# Substitutions in a minibinder against single-stranded DNA-binding protein

The target was single-stranded DNA-binding protein from the Terrabacteria group.

Target sequence: MMNEVVLVGRLTKDPEVVTTENNKKRALITLAVPRKFKNVDGIYETDFIRIVLWNVIALNTKEYCKSGDLLGVKGRIQINSYKDSEENTHYSTDIIAEKITFLTSKKANDVQETIEEEE

Starting binder sequence: DEEAAIEALVLALTLDEGEEEFVIQDGNIRVYRVRRGDYSFLFVYVYDDGEEVATFVYVENVTADEALNDVRRLVRRRR

Computed backbone of the complex, before any changes:
């Protein structure tokens, strides 16, 4: 059996990490992923795909990424349900990150390291 | 360039194990090289308790030792 999602896109905002009541770290990020095909009007639309990050993955993504950065995500689809006050069942679909791949540049890191590690 | 960066990220997520050339390991960090067409990428994997928790991709001309040291510095700052 397989449940796998692979995405490459641009981060839409700086990640923010919160601590849940169960003392887990969580971040919600959104990737802008352009479609490879045109719609009926001849335009390439962009999907804005929300991804849930937990614990070390959330912390790493906040540390290594900022708005506008390209990154890669491998994850899984998770379906959740709840009932409203009228007993109607609602379903949600989440993408849960399992691995994040970061793009890095030696030139940018060298400059940042020099400034931050002043001795 | 952006095309190389996208290709490297896609490769890092979809490559099967036999397509990567091992270069160096230091502790919980492993560096591999992948060649595609005219590109040569470095993939740096970080492990925690035997689980891969992060991958860093370099599309520029850097040595494996430089990439390893850069990632070690990046992960050290988080702690």
């Amino acid at each position: 059996m397989m449940n796998e999602v692979v995405l490459v896109g641009r981060l839409t905002k700086d990640p923010e990490v919160v601590t849940t009541e169960n003392n887990k770290k969580r971040a919600l990020i959104t990737l802008a992923v352009p479609r490879k095909f045109k719609n009926v009007d001849g335009i390439y639309e962009t999907d804005f795909i929300r991804i849930v990050l937990w614990n070390v993955i959330a912390l790493n993504t906040k540390e290594y990424c900022k708005s506008g950065d390209l990154l890669g995500v491998k994850g899984r689809i998770q379906i959740n349900s709840y009932k409203d006050s009228e007993e109607n069942t609602h379903y949600s679909t989440d993408i849960i990150a399992e691995k994040i791949t970061f793009l890095t540049s030696k030139k940018a890191n060298d400059v940042q390291e020099t400034i931050e590690e002043e001795e | 360039d952006e095309e190389a960066a996208i290709e490297a990220l896609v490769l890092a997520l979809t490559l099967d194990e036999g397509e990567e050339e091992f270069v160096i390991q230091d502790g919980n960090i492993r560096v591999y090289r992948v060649r595609r067409g005219d590109y040569s990428f470095l993939f740096v994997y970080v492990y925690d308790d035997g689980e891969e928790v992060a991958t860093f991709v370099y599309v520029e001309n850097v040595t494996a030792d430089e990439a390893l040291n850069d990632v070690r510095r990046l992960v050290r700052r988080r702690r």

All structures and binding effects here were computed, not measured, and would need experiments to confirm them.

## Ala54 to Lys and Val57 to Ser

The variant combining Ala54 to Lys and Val57 to Ser was predicted to bind worse than the starting design, which remained the running best. Both positions lay on the binder's fourth strand. Ala54 had grazed target Asn60 and Phe102, whereas lysine lay against Asn60 and Tyr64. Ser57 kept the backbone pairing with target Phe102 and Thr104 but replaced valine's packing against Thr101 with a hydrogen bond. Either polar group may have been costly to bury.

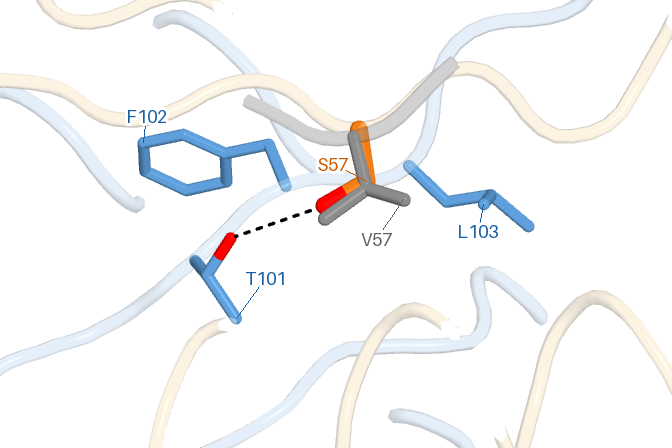
Val57 to Ser, with the old side chain gray, the new one orange, and target Thr101, Phe102 and Leu103 blue. In every panel, a dashed line is a polar contact in that particular model; the text counts only contacts that most of the models share.

## Ile6 to Pro and Ala54 to Tyr

Ile6 to Pro with Ala54 to Tyr seemed to hurt predicted binding. In the binder's first helix, position 6 traded contact with target Val8 for Leu70. Tyr54 reached target Tyr64 and hydrogen-bonded to Asn60. Proline lacks the amide hydrogen that helices rely on, so it may have offset these gains, although the tyrosine could also have been responsible.

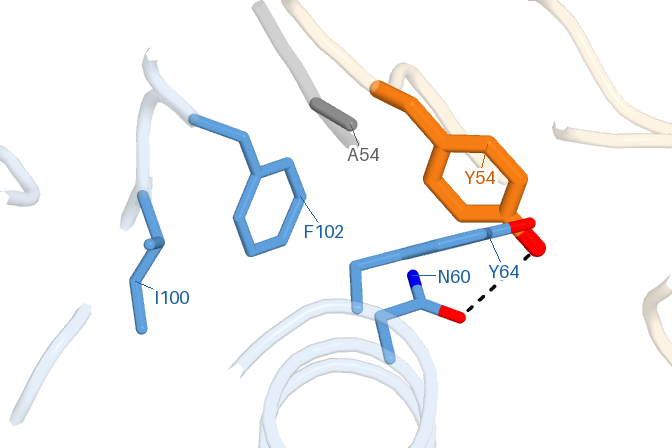
Ala54 to Tyr beside target Asn60, Tyr64 and Phe102.

## Ala54 to Val and Glu60 to Asp

Ala54 to Val with Glu60 to Asp stabilized the modelled complex, and both were carried forward. Val54 settled against target Tyr64 and Phe102, plausibly giving those rings more nonpolar surface than alanine had. In a binder loop, Asp60 touched target Ser105 without glutamate's hydrogen bond. Neither substitution was tried alone, so the gain belonged to the pair.

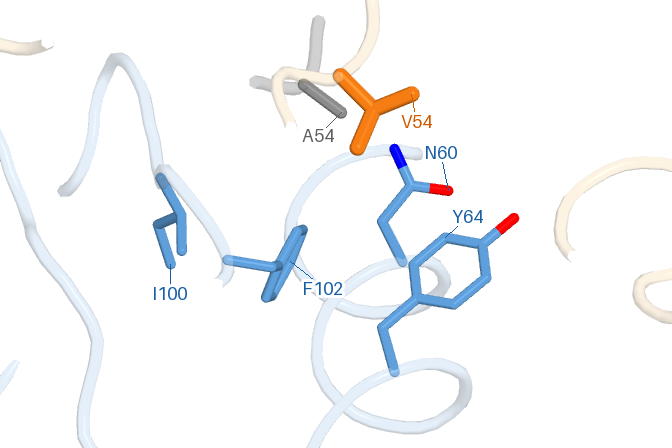
Ala54 to Val beside target Asn60, Tyr64 and Phe102.

## Phe56 to Asp and Arg78 to Ala

For Phe56 to Asp with Arg78 to Ala, predicted binding was far lower, and the binder could not be placed reliably. Phe56, on the fourth strand, had rested against target Tyr64, Phe102 and Thr104. Arg78, in the second helix, had hydrogen-bonded to target Asn60 and Glu63. A carboxylate probably suited the aromatic patch poorly, and alanine lacked arginine's reach.

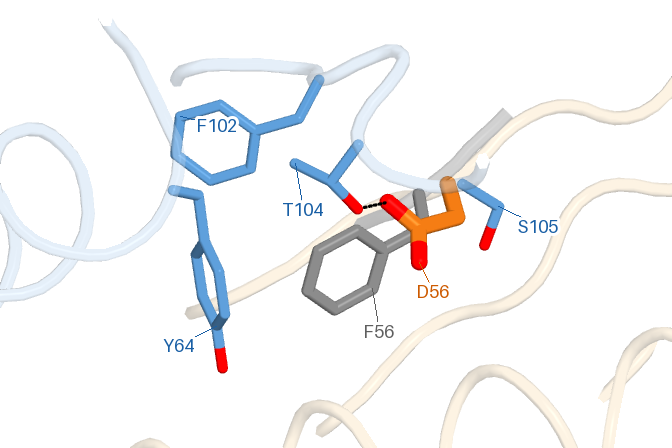
Phe56 to Asp with target Tyr64, Phe102 and Thr104.

## Val57 to Asn

Against the running best, the Val57 to Asn variant was predicted to bind worse. Asparagine preserved the strand pairing and added hydrogen bonds to target Thr101 and the Phe102 backbone, while binder Val59 lost contact with target Leu103. Polar groups must shed water to form such bonds, a cost that may have outweighed the benefit here and with serine earlier.

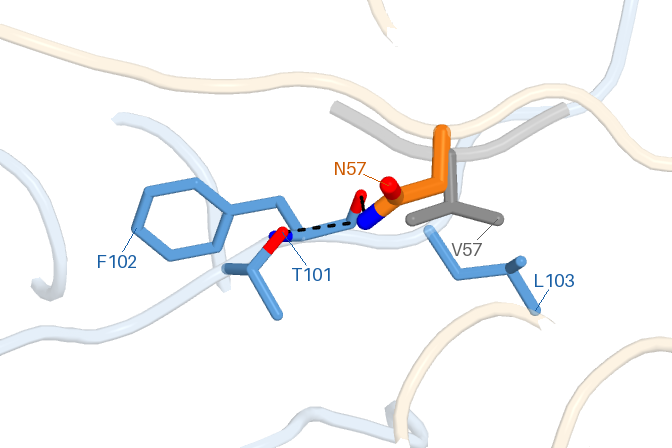
Val57 to Asn near target Thr101, Phe102 and Leu103.

## Phe56 to Ser

Phe56 to Ser appeared to hurt predicted binding badly. Serine only brushed target Phe102 and Thr104 and no longer reached Tyr64. Binder Leu74 picked up contact with that tyrosine, apparently without making up for the missing ring. This single substitution showed how much the design depended on Phe56.

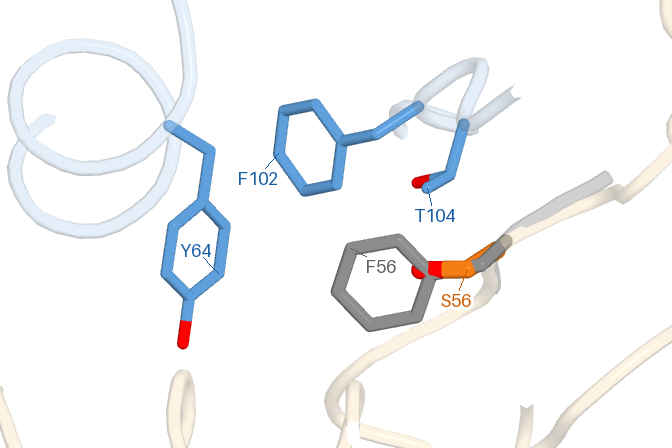
Phe56 to Ser near target Tyr64, Phe102 and Thr104.

## Leu9 to Trp and Arg73 to His

Leu9 to Trp with Arg73 to His greatly destabilized the modelled complex, leaving no trustworthy arrangement. Leu9, in the first helix, had nestled among target Val8, Leu70, Leu71, Thr101 and Leu103, where tryptophan may have been too bulky. In the second helix, a mostly neutral histidine was unlikely to replace Arg73's salt bridge to target Asp110.

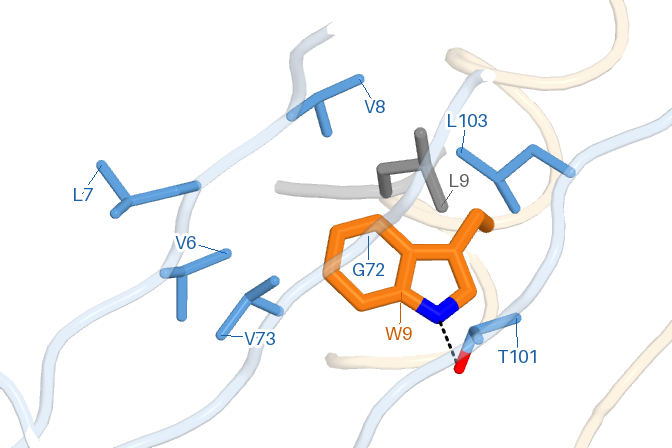
Leu9 to Trp with target Val8, Gly72, Thr101 and Leu103.

## Leu13 to Glu and Phe56 to Ser

For Leu13 to Glu with Phe56 to Ser, computed binding was much lower, and no dependable placement emerged. Leu13, in the first helix, had covered target Val6, Gly72, Val73 and Lys99, a largely nonpolar surface. Since Ser56 alone had already been very damaging, the glutamate's own effect remained unclear.

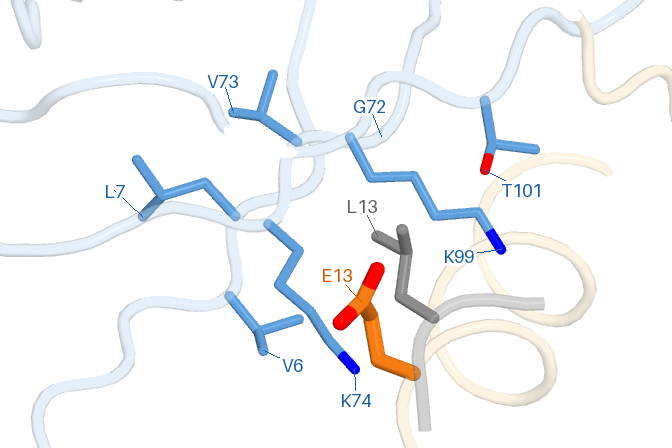
Leu13 to Glu, laid onto the earlier design's pose, near target Val6, Gly72, Val73 and Lys74.

## Leu13 to Asp

The Leu13 to Asp variant was predicted to bind far worse than the running best. Aspartate formed a salt bridge with target Lys74, but gave up leucine's nonpolar contacts and approached the like-charged target Glu4. The new ion pair apparently could not repay the lost packing and added repulsion.

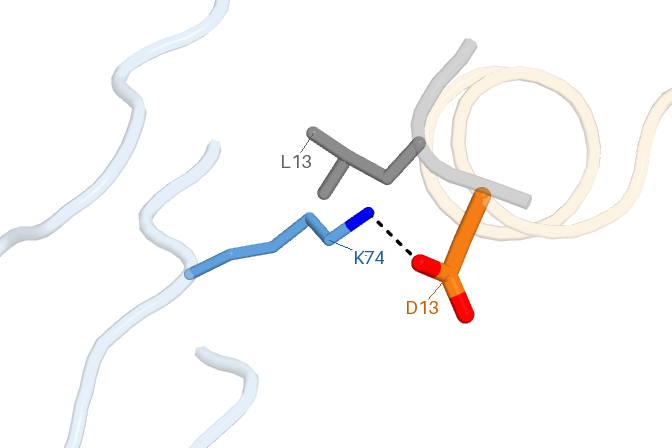
Leu13 to Asp beside target Lys74, with the old binder laid onto the new pose.

## Phe56 to Tyr

Phe56 to Tyr seemed to hurt modelled binding severely. The ring still met target Tyr64 and Phe102 but lost Thr104, while binder Thr55 gained a hydrogen bond to target Lys99. These modest changes did not explain so large a drop. Possibly the site could not accommodate the extra hydroxyl.

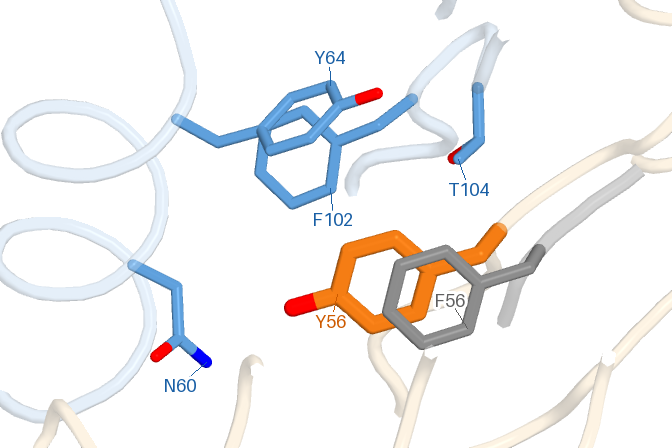
Phe56 to Tyr among target Asn60, Tyr64, Phe102 and Thr104.

## Val57 to Ala

Val57 to Ala was predicted to stabilize the complex, and it joined Val54 and Asp60 in the running best. Alanine retained the backbone hydrogen bonds to target Phe102 and Thr104 but dropped the Thr101 contact, and binder Val59 lost touch with target Leu103. Lost contacts did not explain a gain, though a small nonpolar side chain may have let the paired strands sit more comfortably.

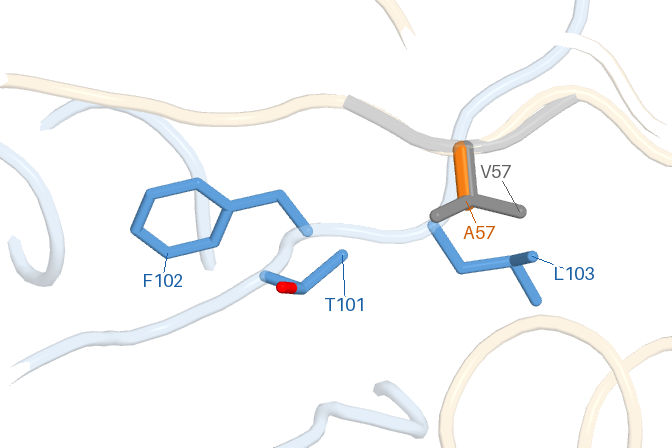
Val57 to Ala near target Thr101, Phe102 and Leu103.

## Leu74 to Met

For Leu74 to Met, predicted binding was about steady, and the substitution was not kept. From the second helix, leucine had skimmed target Tyr64 and Thr104, and methionine made similarly faint contacts that extended to Glu63. Binder Arg78 gained a salt bridge to that glutamate without evident benefit.

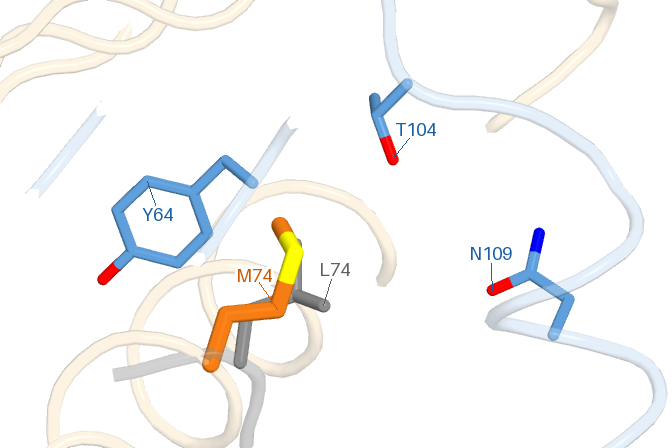
Leu74 to Met near target Tyr64, Thr104 and Asn109.

## Tyr45 to Ile and Leu74 to Phe

The variant with Tyr45 to Ile and Leu74 to Phe was computed to bind far worse than the running best. Position 45, on the third strand, lost its light touch on target Lys99. Phe74 engaged target Tyr64, while binder Val53 lost a backbone hydrogen bond to target Asn60. These small changes left the drop largely unexplained, although either substitution might have disturbed the binder's own fold.

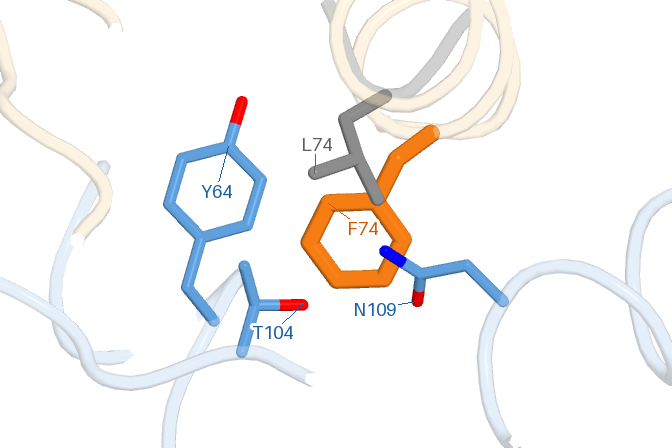
Leu74 to Phe near target Tyr64, Thr104 and Asn109.

## Val54 to Met and Arg78 to Phe

Val54 to Met with Arg78 to Phe appeared to hurt predicted binding greatly. Met54 kept valine's aromatic neighbors and added target Asn60, while Phe78 lay against target Glu63 and Tyr64. Methionine may have crowded its site, or removing the positive charge beside target Glu63 may have cost more than the added packing returned.

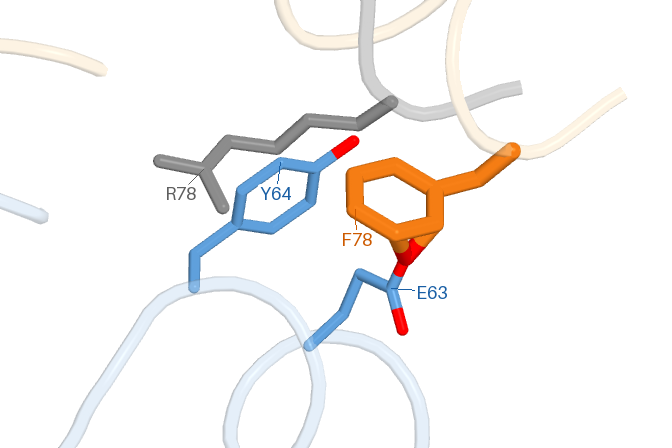
Arg78 to Phe beside target Glu63 and Tyr64.

## Glu52 to Asp and Val54 to Trp

Glu52 to Asp with Val54 to Trp destabilized the modelled complex. On the fourth strand, the shorter Asp52 held the salt bridge to target Lys99 but no longer lay against that residue. Trp54 contacted target Asn60, Tyr64 and Phe102. As with lysine, tyrosine and methionine, a large residue at position 54 accompanied a loss, which suggested limited room, though each had come with a second substitution.

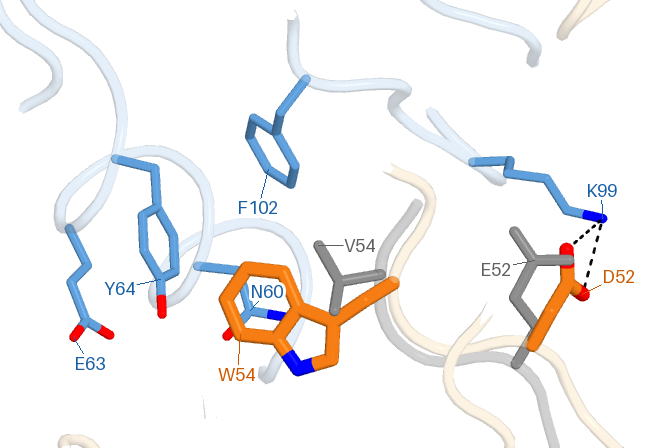
Val54 to Trp and Glu52 to Asp with target Asn60, Tyr64, Lys99 and Phe102.

## Leu13 to Gln and Asp70 to Ser

For Leu13 to Gln with Asp70 to Ser, expected binding was far lower. Gln13 still touched target Val6 and Gly72 but lost Val73 and Lys99. In the second helix, Asp70 had grazed target Ser105 and Lys106, whereas serine hydrogen-bonded to Asn109. The result was consistent with a need for nonpolar character at position 13, but the serine could have contributed.

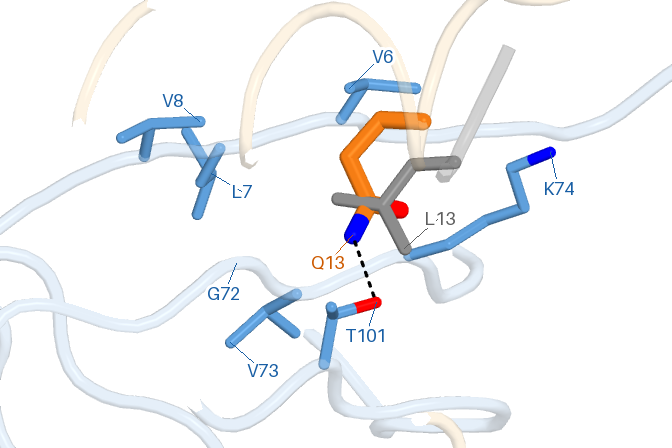
Leu13 to Gln near target Val6, Gly72, Val73 and Lys74.

## Glu2 to Gln and Phe56 to Asn

The variant pairing Glu2 to Gln with Phe56 to Asn was predicted to bind far worse, and its position on the target was uncertain. Glutamine removed the first-helix charge that had paired with target Arg10. Asparagine put a small polar group where a ring had met target Tyr64 and Phe102, much as serine had, though the two effects could not be separated.

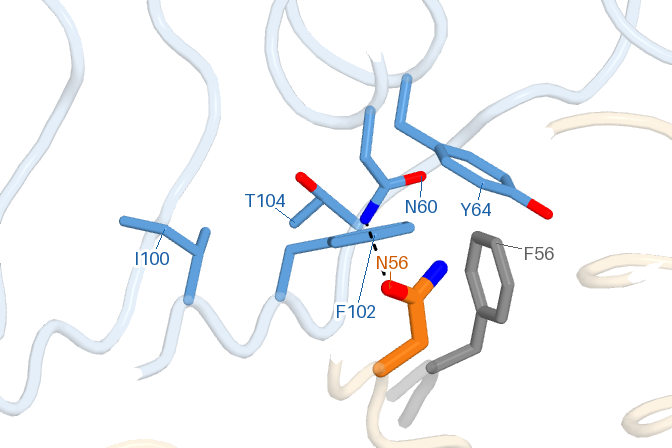
Phe56 to Asn with target Tyr64, Phe102 and Thr104.

## Leu9 to Thr

Leu9 to Thr seemed to hurt computed binding sharply. Threonine touched target Val8 and Gly72 but lost Leu70, Leu71, Thr101 and Leu103, and the binder shifted on the target. The shorter, more polar side chain probably underfilled a site that leucine had fitted closely.

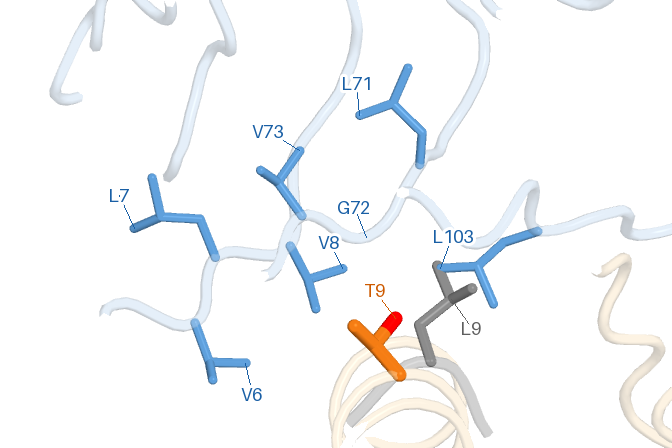
Leu9 to Thr near target Val8, Leu71, Gly72 and Leu103.

## Val53 to Ile and Thr55 to Ala

Val53 to Ile with Thr55 to Ala stabilized the predicted complex, and both were kept. These fourth-strand positions retained their contacts: Ile53 made a backbone hydrogen bond to target Asn60, and Ala55 touched target Thr101 and paired with the Phe102 backbone. Nearby, binder Val54 gained contact with target Asn60, and binder Glu52 lost its packing against target Lys99. The strand may have settled differently, but the contacts offered no clear explanation.

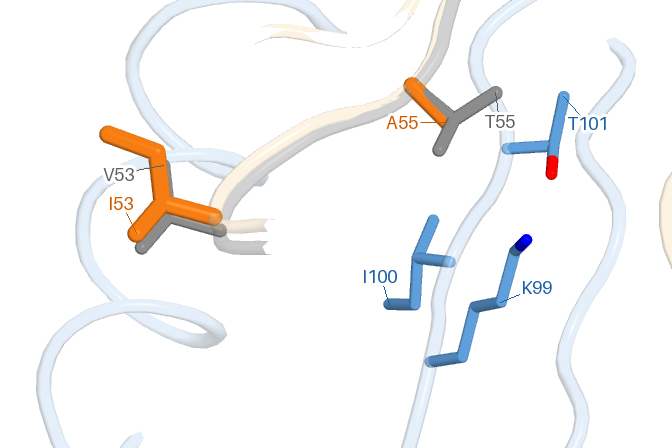
Thr55 to Ala and Val53 to Ile near target Lys99, Ile100 and Thr101.

## The final design

The overall best design carried Val53 to Ile, Ala54 to Val, Thr55 to Ala, Val57 to Ala and Glu60 to Asp. It was predicted to bind far better than the start, with a confidently modelled interface.

Final binder sequence: DEEAAIEALVLALTLDEGEEEFVIQDGNIRVYRVRRGDYSFLFVYVYDDGEEIVAFAYVDNVTADEALNDVRRLVRRRR

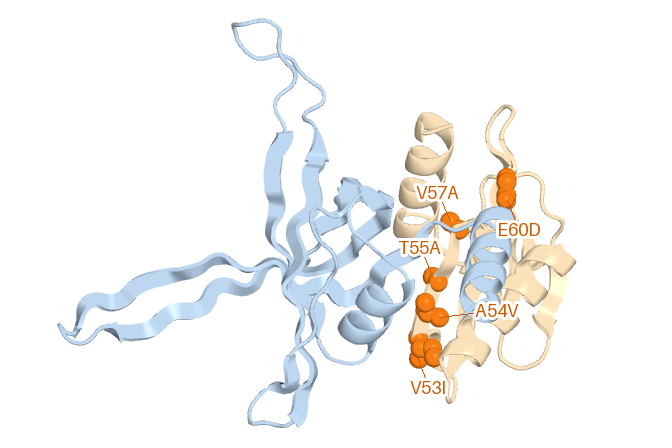
The whole final complex, with the target pale blue, the binder pale orange and side chains that differ from the start as orange spheres.

## What this target wanted from a binder

The predictions favored a binder strand paired through its backbone with target Phe102 and Thr104, supported by three hydrophobic anchors. Binder Phe56 met target Tyr64 and Phe102, binder Leu9 filled the site around target Val8 and Leu71, and binder Leu13 covered target Val6, Gly72 and Val73. Every variant that altered an anchor fared far worse, even the conservative Phe56 to Tyr.

Along that strand, the predictions preferred modest nonpolar side chains: alanine at 57 and, within paired substitutions, isoleucine at 53, valine at 54 and alanine at 55. Around this core, binder Glu2 and Glu52 formed salt bridges with target Arg10 and Lys99, and binder Arg73, Arg77 and Arg78 met acidic target residues, although none of these charges was tested alone.

The predictions argued against polar or charged anchors, polar residues at 57 and, less certainly, bulky residues at 54. An extra hydrogen bond or salt bridge was not by itself a sign of better predicted binding.